Student: The target is a carbonic anhydrase from Pseudomonadota: MALERLLKGFKDFRTGYYREHHDLFEKLATEGQSPKILIIGCADARVDPGILTQTKPGDIFTVRNVAAMVPPAQFPPDTRHHGTSSAIEFAVRGLGVEHVVVLGHALCGGIGALVDGRDSIYASYDYLSTWTAIAQDVRDLAVSKLKGRSREEITRAVEQAAVLNSVSNLMGFRWIEERVAAGALALHGWWFNMTEGQLYAFNPETAVFEAVHGIKVQPTVVKGTTLSDINPDQFISAVAARKPSF

The starting minibinder is: MSEARRKRERFEEEEEKFSEEMDDDDDDDDDDAIKDIVMLAYLRLLARIYYRLGMREVEEALDER

Here is the predicted structure of the unmutated complex.
Amino acid sequence: MALERLLKGFKDFRTGYYREHHDLFEKLATEGQSPKILIIGCADARVDPGILTQTKPGDIFTVRNVAAMVPPAQFPPDTRHHGTSSAIEFAVRGLGVEHVVVLGHALCGGIGALVDGRDSIYASYDYLSTWTAIAQDVRDLAVSKLKGRSREEITRAVEQAAVLNSVSNLMGFRWIEERVAAGALALHGWWFNMTEGQLYAFNPETAVFEAVHGIKVQPTVVKGTTLSDINPDQFISAVAARKPSF
Amino acid sequence: MSEARRKRERFEEEEEKFSEEMDDDDDDDDDDAIKDIVMLAYLRLLARIYYRLGMREVEEALDER
Repeated sequence: MALERLLKGFKDFRTGYYREHHDLFEKLATEGQSPKILIIGCADARVDPGILTQTKPGDIFTVRNVAAMVPPAQFPPDTRHHGTSSAIEFAVRGLGVEHVVVLGHALCGGIGALVDGRDSIYASYDYLSTWTAIAQDVRDLAVSKLKGRSREEITRAVEQAAVLNSVSNLMGFRWIEERVAAGALALHGWWFNMTEGQLYAFNPETAVFEAVHGIKVQPTVVKGTTLSDINPDQFISAVAARKPSF
Repeated sequence: MSEARRKRERFEEEEEKFSEEMDDDDDDDDDDAIKDIVMLAYLRLLARIYYRLGMREVEEALDER
């Protein structure tokens, strides 16, 4: 029974991990947490950020939701109960994290539901379609540009593009943009492929997700790359020259 | 060897081979197509950043008045 396995796991945690790391838990309880990284991940049972990164209590601040999405900032702030936005604000303003990672993944059910649209078996759900619609624009772009391609290809494109859509939405929070401009915060778009066991990070120099083979990666958005070194005309010319080939 | 008949029917396999090259190009096209979508999403991110920079300068000018 699944619930009994959970309680057995907790018993094993108490007699193993907790006892072994008792000083760590005591320090965290007494002094509080000071993570340098926020990970925004998917709730998918196959892609737990703590497991993927082999981190210990206190190492990362984590929020998980369907498809690792960041909703747009609201002005004035909506009075609704925004769990994802609240966690981001606490991590950035309260804890002073130096990195925010949006961690998407292959075979994401929320992205699949978004791609399927009204044909999705989840189309009648009360909350899911509205939540995944945060990435509606990149989904519509992919479906239009990849017309005639397989559902798997379209879904893959949306999985990765939605990561960048969420990074874009992070920049909509003034206190994030200001910290990026000051060099205090870097934003990252990552994508995990469980069929390979491979992590990918978006490389802004090549504009693609690239396999991570070492311990260094380029951020997606940092000071300078975002605010002062980009020529809009040069940028538009590069896009025109690359024309999509479907 | 008198398998010329089979080699001649390779003419239709040339069409099929061309189709298989299109399949290989489909694999390459798939990769390029996904990259194009990712690039467009990145360009939207950059455009947003540039727009915010312009708005900040306007807001600062208004505050000085």

Tutor: Every structure and effect here comes from a computer model's assessment of the interface, not from measurement.

Student: True or false: the L45M/L53R variant is predicted to bind less tightly than the starting design, our reference.

Tutor: False; it should bind more tightly, and becomes the reference. On binder helix 2, Met45 keeps leucine's contacts with target Val167, Ser168 and Val221 and adds Thr220, perhaps through its longer reach. Binder Arg53 finds no stable partner, though either mutation could contribute.

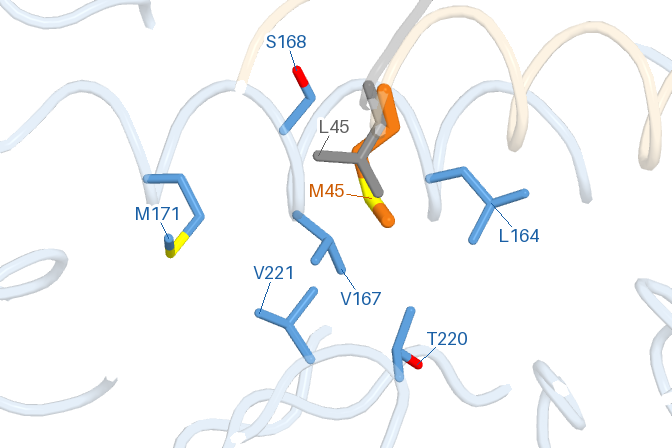
L45M beside target Val167, Ser168, Thr220 and Val221, with the old side chain gray, the new orange and the target blue. Throughout, dashed lines are the polar contacts of just the one model drawn; the text follows the consensus of the predictions, so the two can differ.

Student: I need a binder at least as good as the reference. Does R10Q/S19A clear that bar?

Tutor: Yes, it is predicted to match the reference, which stays. On binder helix 1, position 10 remains unengaged, while position 19 loses contact with target Lys145 at no apparent cost.

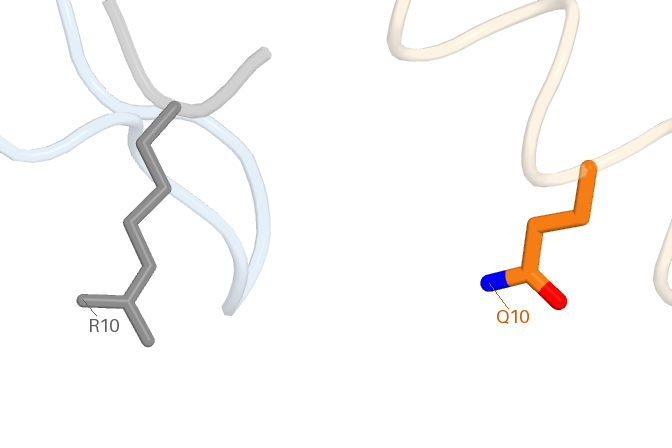
R10Q, with the old binder overlaid on the new pose and no target residue nearby.

Student: Could E21Y/R56F weaken the interaction?

Tutor: Unlikely; predicted binding stays similar, and neither mutation is kept. Binder position 56 trades a salt bridge with target Glu177 for packing against Arg174 and Glu177, possibly an even exchange. Binder Tyr21 makes no lasting contact.

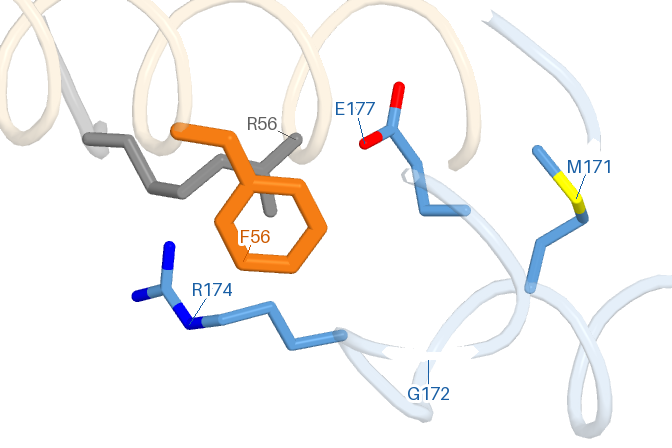
R56F beside target Met171, Gly172, Arg174 and Glu177.

Student: Would E21Y/M39F likely compromise the binder's hold?

Tutor: Unlikely; the modelled hold is about the same, so the reference stands. Binder Phe39 rests against target Ala207 as methionine does, and the tyrosine again goes unused.

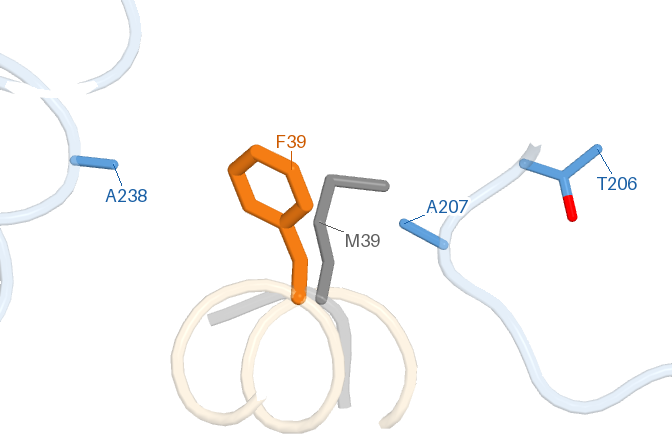
M39F beside target Thr206, Ala207 and Ala238.

Student: Is R8W/F11I/I37M/M45S an improvement or a regression?

Tutor: A predicted regression. Binder positions 8 and 11 remain unengaged, and Met37 keeps most of isoleucine's contacts. Ser45 gives up packing against target Val167, Ser168, Thr220 and Val221, making this small polar replacement the likeliest cause.

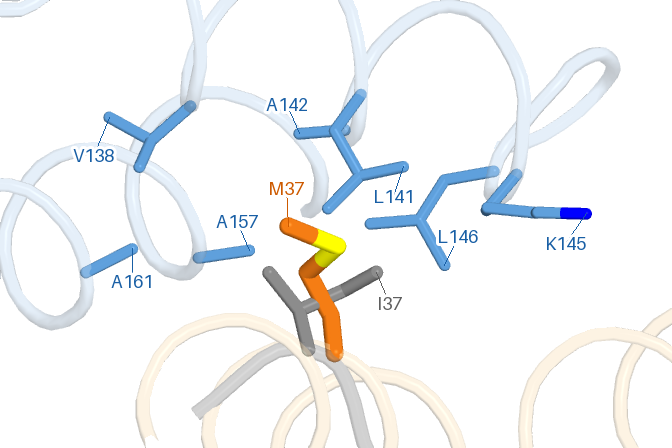
I37M beside target Leu141, Ala142, Leu146 and Ala157.

Student: Would R52F/R56F hurt the binder's grip?

Tutor: No, the predicted grip improves, and this becomes the reference. Binder Phe52 gives up a hydrogen bond to target Ser168's backbone but covers Met171 and Gly172. Binder Phe56 spreads over target Phe75, Gly172, Phe173, Arg174 and Glu177, removing a positive charge near Arg174. Glycine may leave room for flat rings. Since R56F brings no gain alongside E21Y, the benefit may need Phe52.

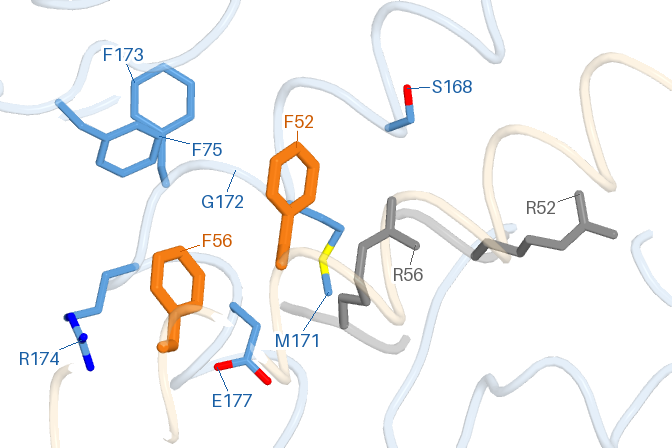
R52F and R56F near target Phe75, Met171, Gly172 and Arg174, with the old binder overlaid on the new pose.

Student: True or false: F56N/E59D is expected to bind less tightly than the reference.

Tutor: True, the prediction is far weaker. Binder Asn56 merely grazes target Glu177, abandoning the ring's broad contact, and the shorter Asp59 loses its salt bridge to target Arg174. Both losses may matter.

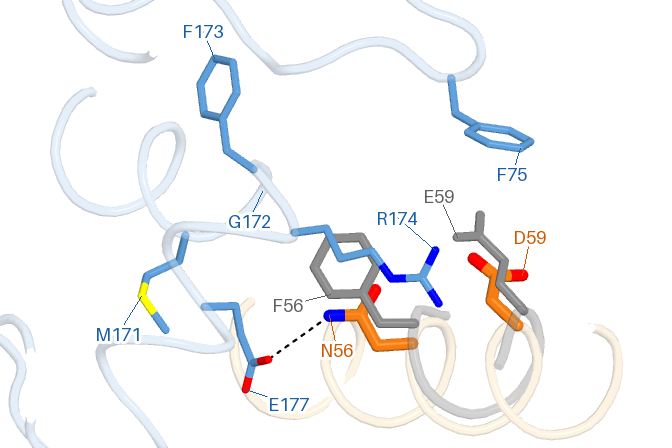
F56N and E59D near target Phe75, Gly172, Arg174 and Glu177.

Student: Does L46F/F52H at least match the reference?

Tutor: No, its predicted binding falls far short. Binder Phe46 exchanges target Leu227 for Phe235, keeping Ile230. Binder His52 still meets target Met171 and Gly172, but is more polar. The pose shifts and hydrogen bonds to target Asn165 and Ser168 disappear; either mutation could be responsible.

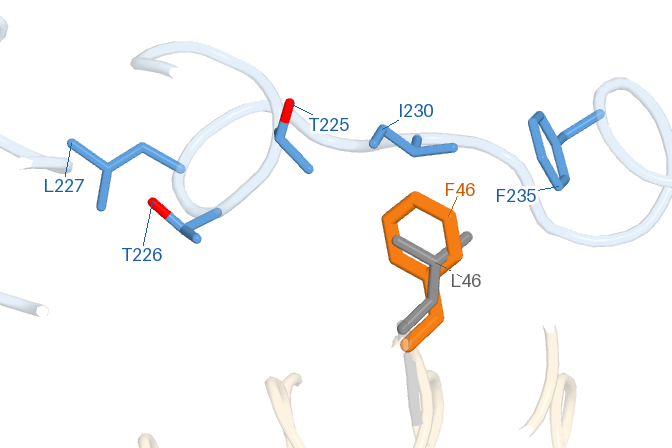
L46F beside target Leu227, Ile230 and Phe235.

Student: Could K7M/E13R/M39F/E60D weaken the interaction?

Tutor: Unlikely; it is predicted to strengthen it, and becomes the reference. Unlike lysine, binder Met7 settles on the target's nonpolar Pro232, Phe235 and Ile236. In the shifted pose, binder Phe39 adds target Arg242, Lys243 and Pro244, while binder Asp60 pairs with target Arg174. The new Arg13 has no partner. M39F's earlier neutral trial suggests that any benefit from it depends on context.

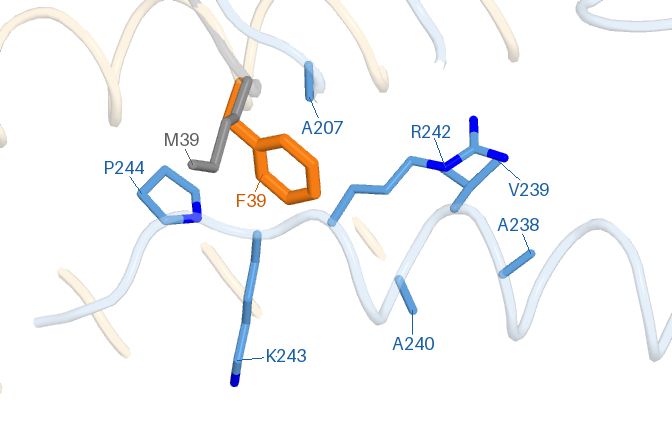
M39F beside target Ala207, Arg242, Lys243 and Pro244.

Student: Would E14Y/R44M likely compromise the hold?

Tutor: Yes, the computed hold loosens. Binder Tyr14 loses glutamate's faint contacts, and Met44, like arginine, only brushes the target. The cost may lie elsewhere: binder Met7 leaves target Phe235 and Ile236, and binder Arg10 loses its salt bridge to target Asp233.

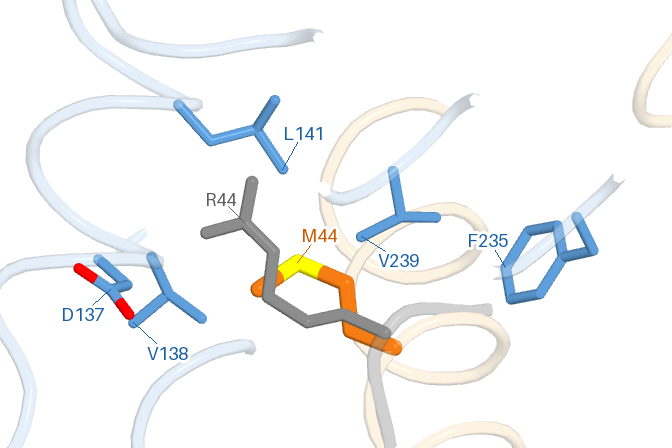
R44M near target Asp137, Val138, Leu141, Phe235 and Val239.

Student: Is F11S/D23E/D27S/M55L an improvement or a regression?

Tutor: A regression in predicted binding. Binder Ser11 loses the ring's packing against target Phe235, Ile236 and Val239, and binder Glu23 loses a salt bridge to target Lys145; both are plausible causes. Binder Leu55 retains target Phe75, while loop position 27 stays free.

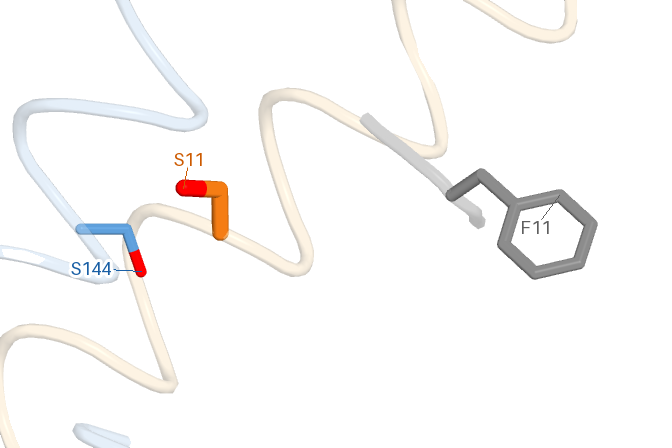
F11S near target Ser144, with the old binder overlaid on the new pose.

Student: Would E14Y/D26V hurt the grip?

Tutor: Yes, it is expected to weaken binding. Binder Val26 stays unengaged, and Tyr14 reaches target Pro232. However, binder Met7 leaves that residue and its neighbours as the pose moves, apparently a poor trade.

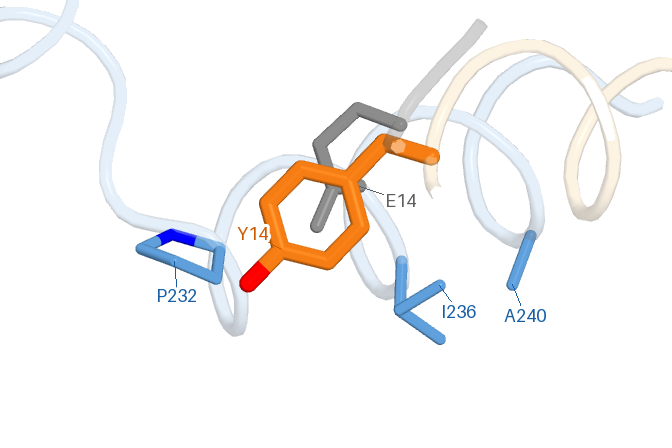
E14Y near target Pro232, Ile236 and Ala240.

Student: True or false: D28E/D30E/A41L/Y42A is predicted to bind less tightly.

Tutor: True, modelled binding weakens. Binder Ala42 keeps only target Phe202, losing tyrosine's wider packing and hydrogen bonds to Arg242 and the Pro204 backbone. That probably outweighs binder Leu41 reaching target Val138 and binder Glu28 bonding to target Arg149. Binder Glu30 also approaches a like charge, target Glu153.

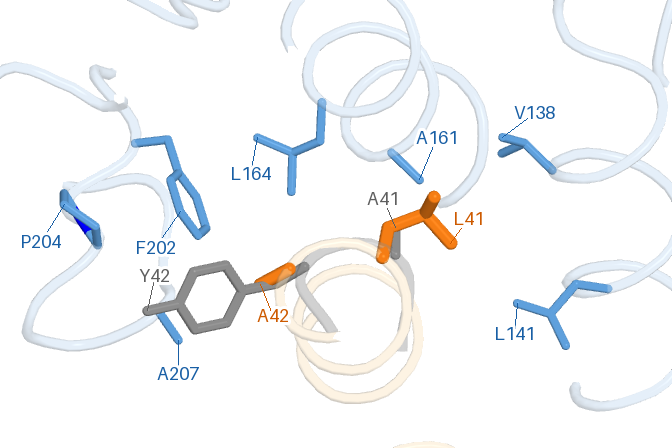
Y42A and A41L near target Val138, Leu164, Phe202 and Pro204.

Student: I still need to equal the reference. Does M7K/E14Y/E21L/F39L manage that?

Tutor: No, it is predicted to fall short. Binder Lys7 loses methionine's nonpolar contacts, Leu39 only skims target Ala207, and binder Leu21 forfeits a salt bridge to target Lys243. New packing by binder Tyr14 and Leu21 seems insufficient to compensate.

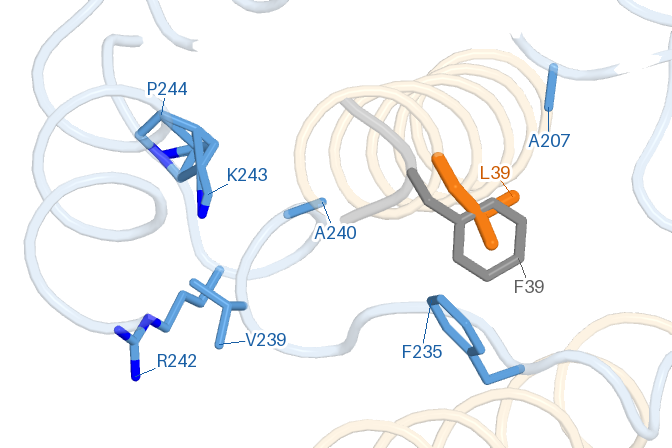
F39L near target Ala207, Arg242, Lys243 and Pro244.

Student: Could F11S/M55L weaken the interaction?

Tutor: Yes, the predicted weakening is large. Binder positions 7 and 11 both leave the patch around target Phe235, and this time binder Leu55 loses target Phe75. That may contribute, but the contacts don't establish why these mutations cost less alongside D23E and D27S.

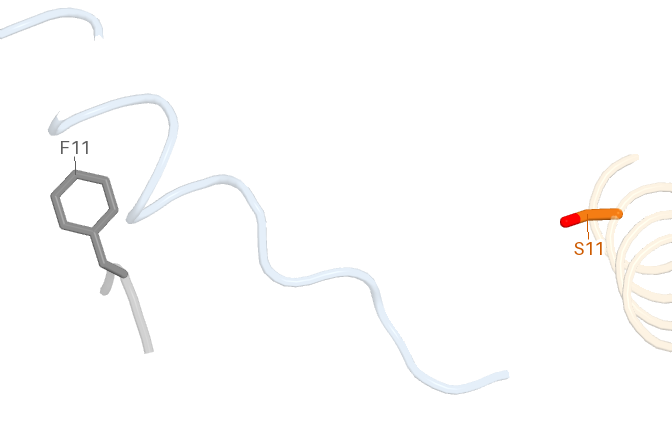
F11S, with the old binder overlaid on the new pose and no target residue nearby.

Student: Would D36F/I37Y likely compromise the hold?

Tutor: Yes, the modelled hold suffers. Binder Phe36 finds no partner, while Tyr37 stays among target Ala142, Leu146 and Ala157 and bonds to Val138's backbone. Its bulk may drive the shift that takes binder Met7 off target Pro232 and Ile236.

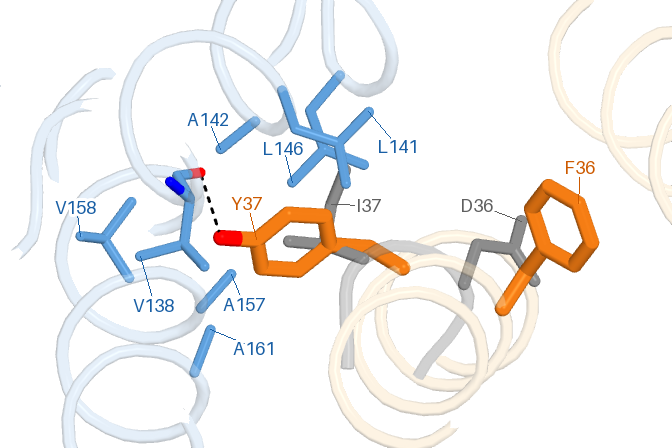
I37Y and D36F, with target Val138, Ala142, Leu146 and Ala157.

Student: Is R48W/D60H an improvement or a regression?

Tutor: A computed regression. Binder Trp48 loses arginine's hydrogen bonds to target Asn165, Ser168 and Asn169, and binder His60 loses the salt bridge to target Arg174. These polar sites seem poorly served by the rings, though the trial cannot separate them.

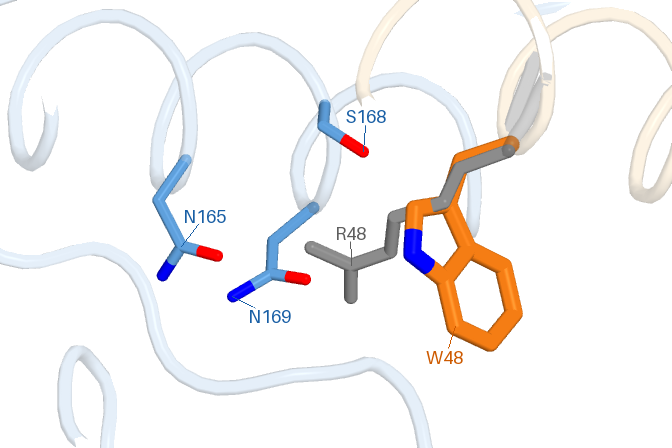
R48W beside target Asn165, Ser168 and Asn169.

Student: Would K35R/R44N hurt the grip?

Tutor: Yes, predicted binding weakens. Binder Arg35 keeps target Val208 but loses Pro244, while binder Asn44 swaps glancing contacts around target Val138 for Arg242. The pose shifts and binder Met7 again leaves its patch, which may explain the decline.

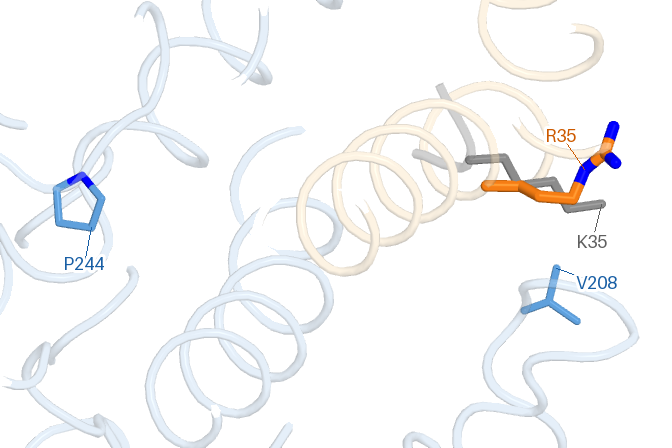
K35R beside target Val208 and Pro244.

Student: Which design is best overall?

Tutor: The reference carrying L45M, L53R, R52F, R56F, K7M, E13R, M39F and E60D. Its predicted binding is far better than the starting design's, and its interface is modelled with confidence.

Its sequence is: MSEARRMRERFEREEEKFSEEMDDDDDDDDDDAIKDIVFLAYLRMLARIYYFRGMFEVEDALDER

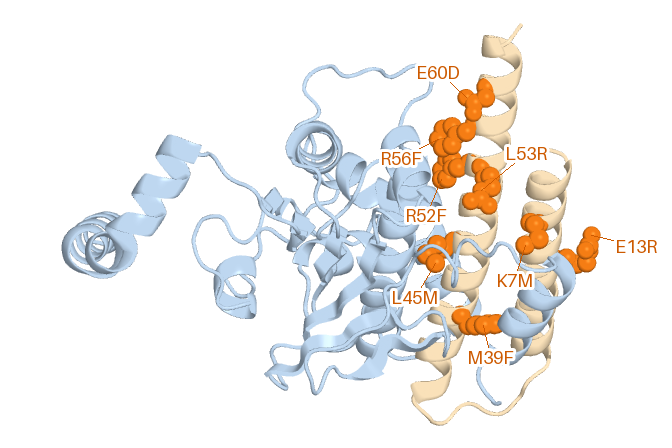
The final complex, with the target pale blue, the binder pale orange and side chains that differ from the start as orange spheres.

Student: What does this target want from a binder?

Tutor: The predictions favor a largely nonpolar face on binder helix 2: Ile37 against target Ala142 and Leu146, Phe39 by target Ala207 and Pro244, Met45 reaching target Val167 and Val221, and aromatic Phe52 and Phe56 around target Gly172. They also favor hydrogen bonds from binder Tyr42 and Arg48, and acidic residues at 59 and 60 facing target Arg174. On helix 1, they favor hydrophobic Met7 and Phe11 over target Phe235 and Ile236.

They disfavor variants with small or polar replacements at binder positions 11, 45 and 56, alanine at 42 or tryptophan at 48, as well as new contacts that come at the cost of Met7's packing. Because the mutations come in groups, each single-position preference remains an inference.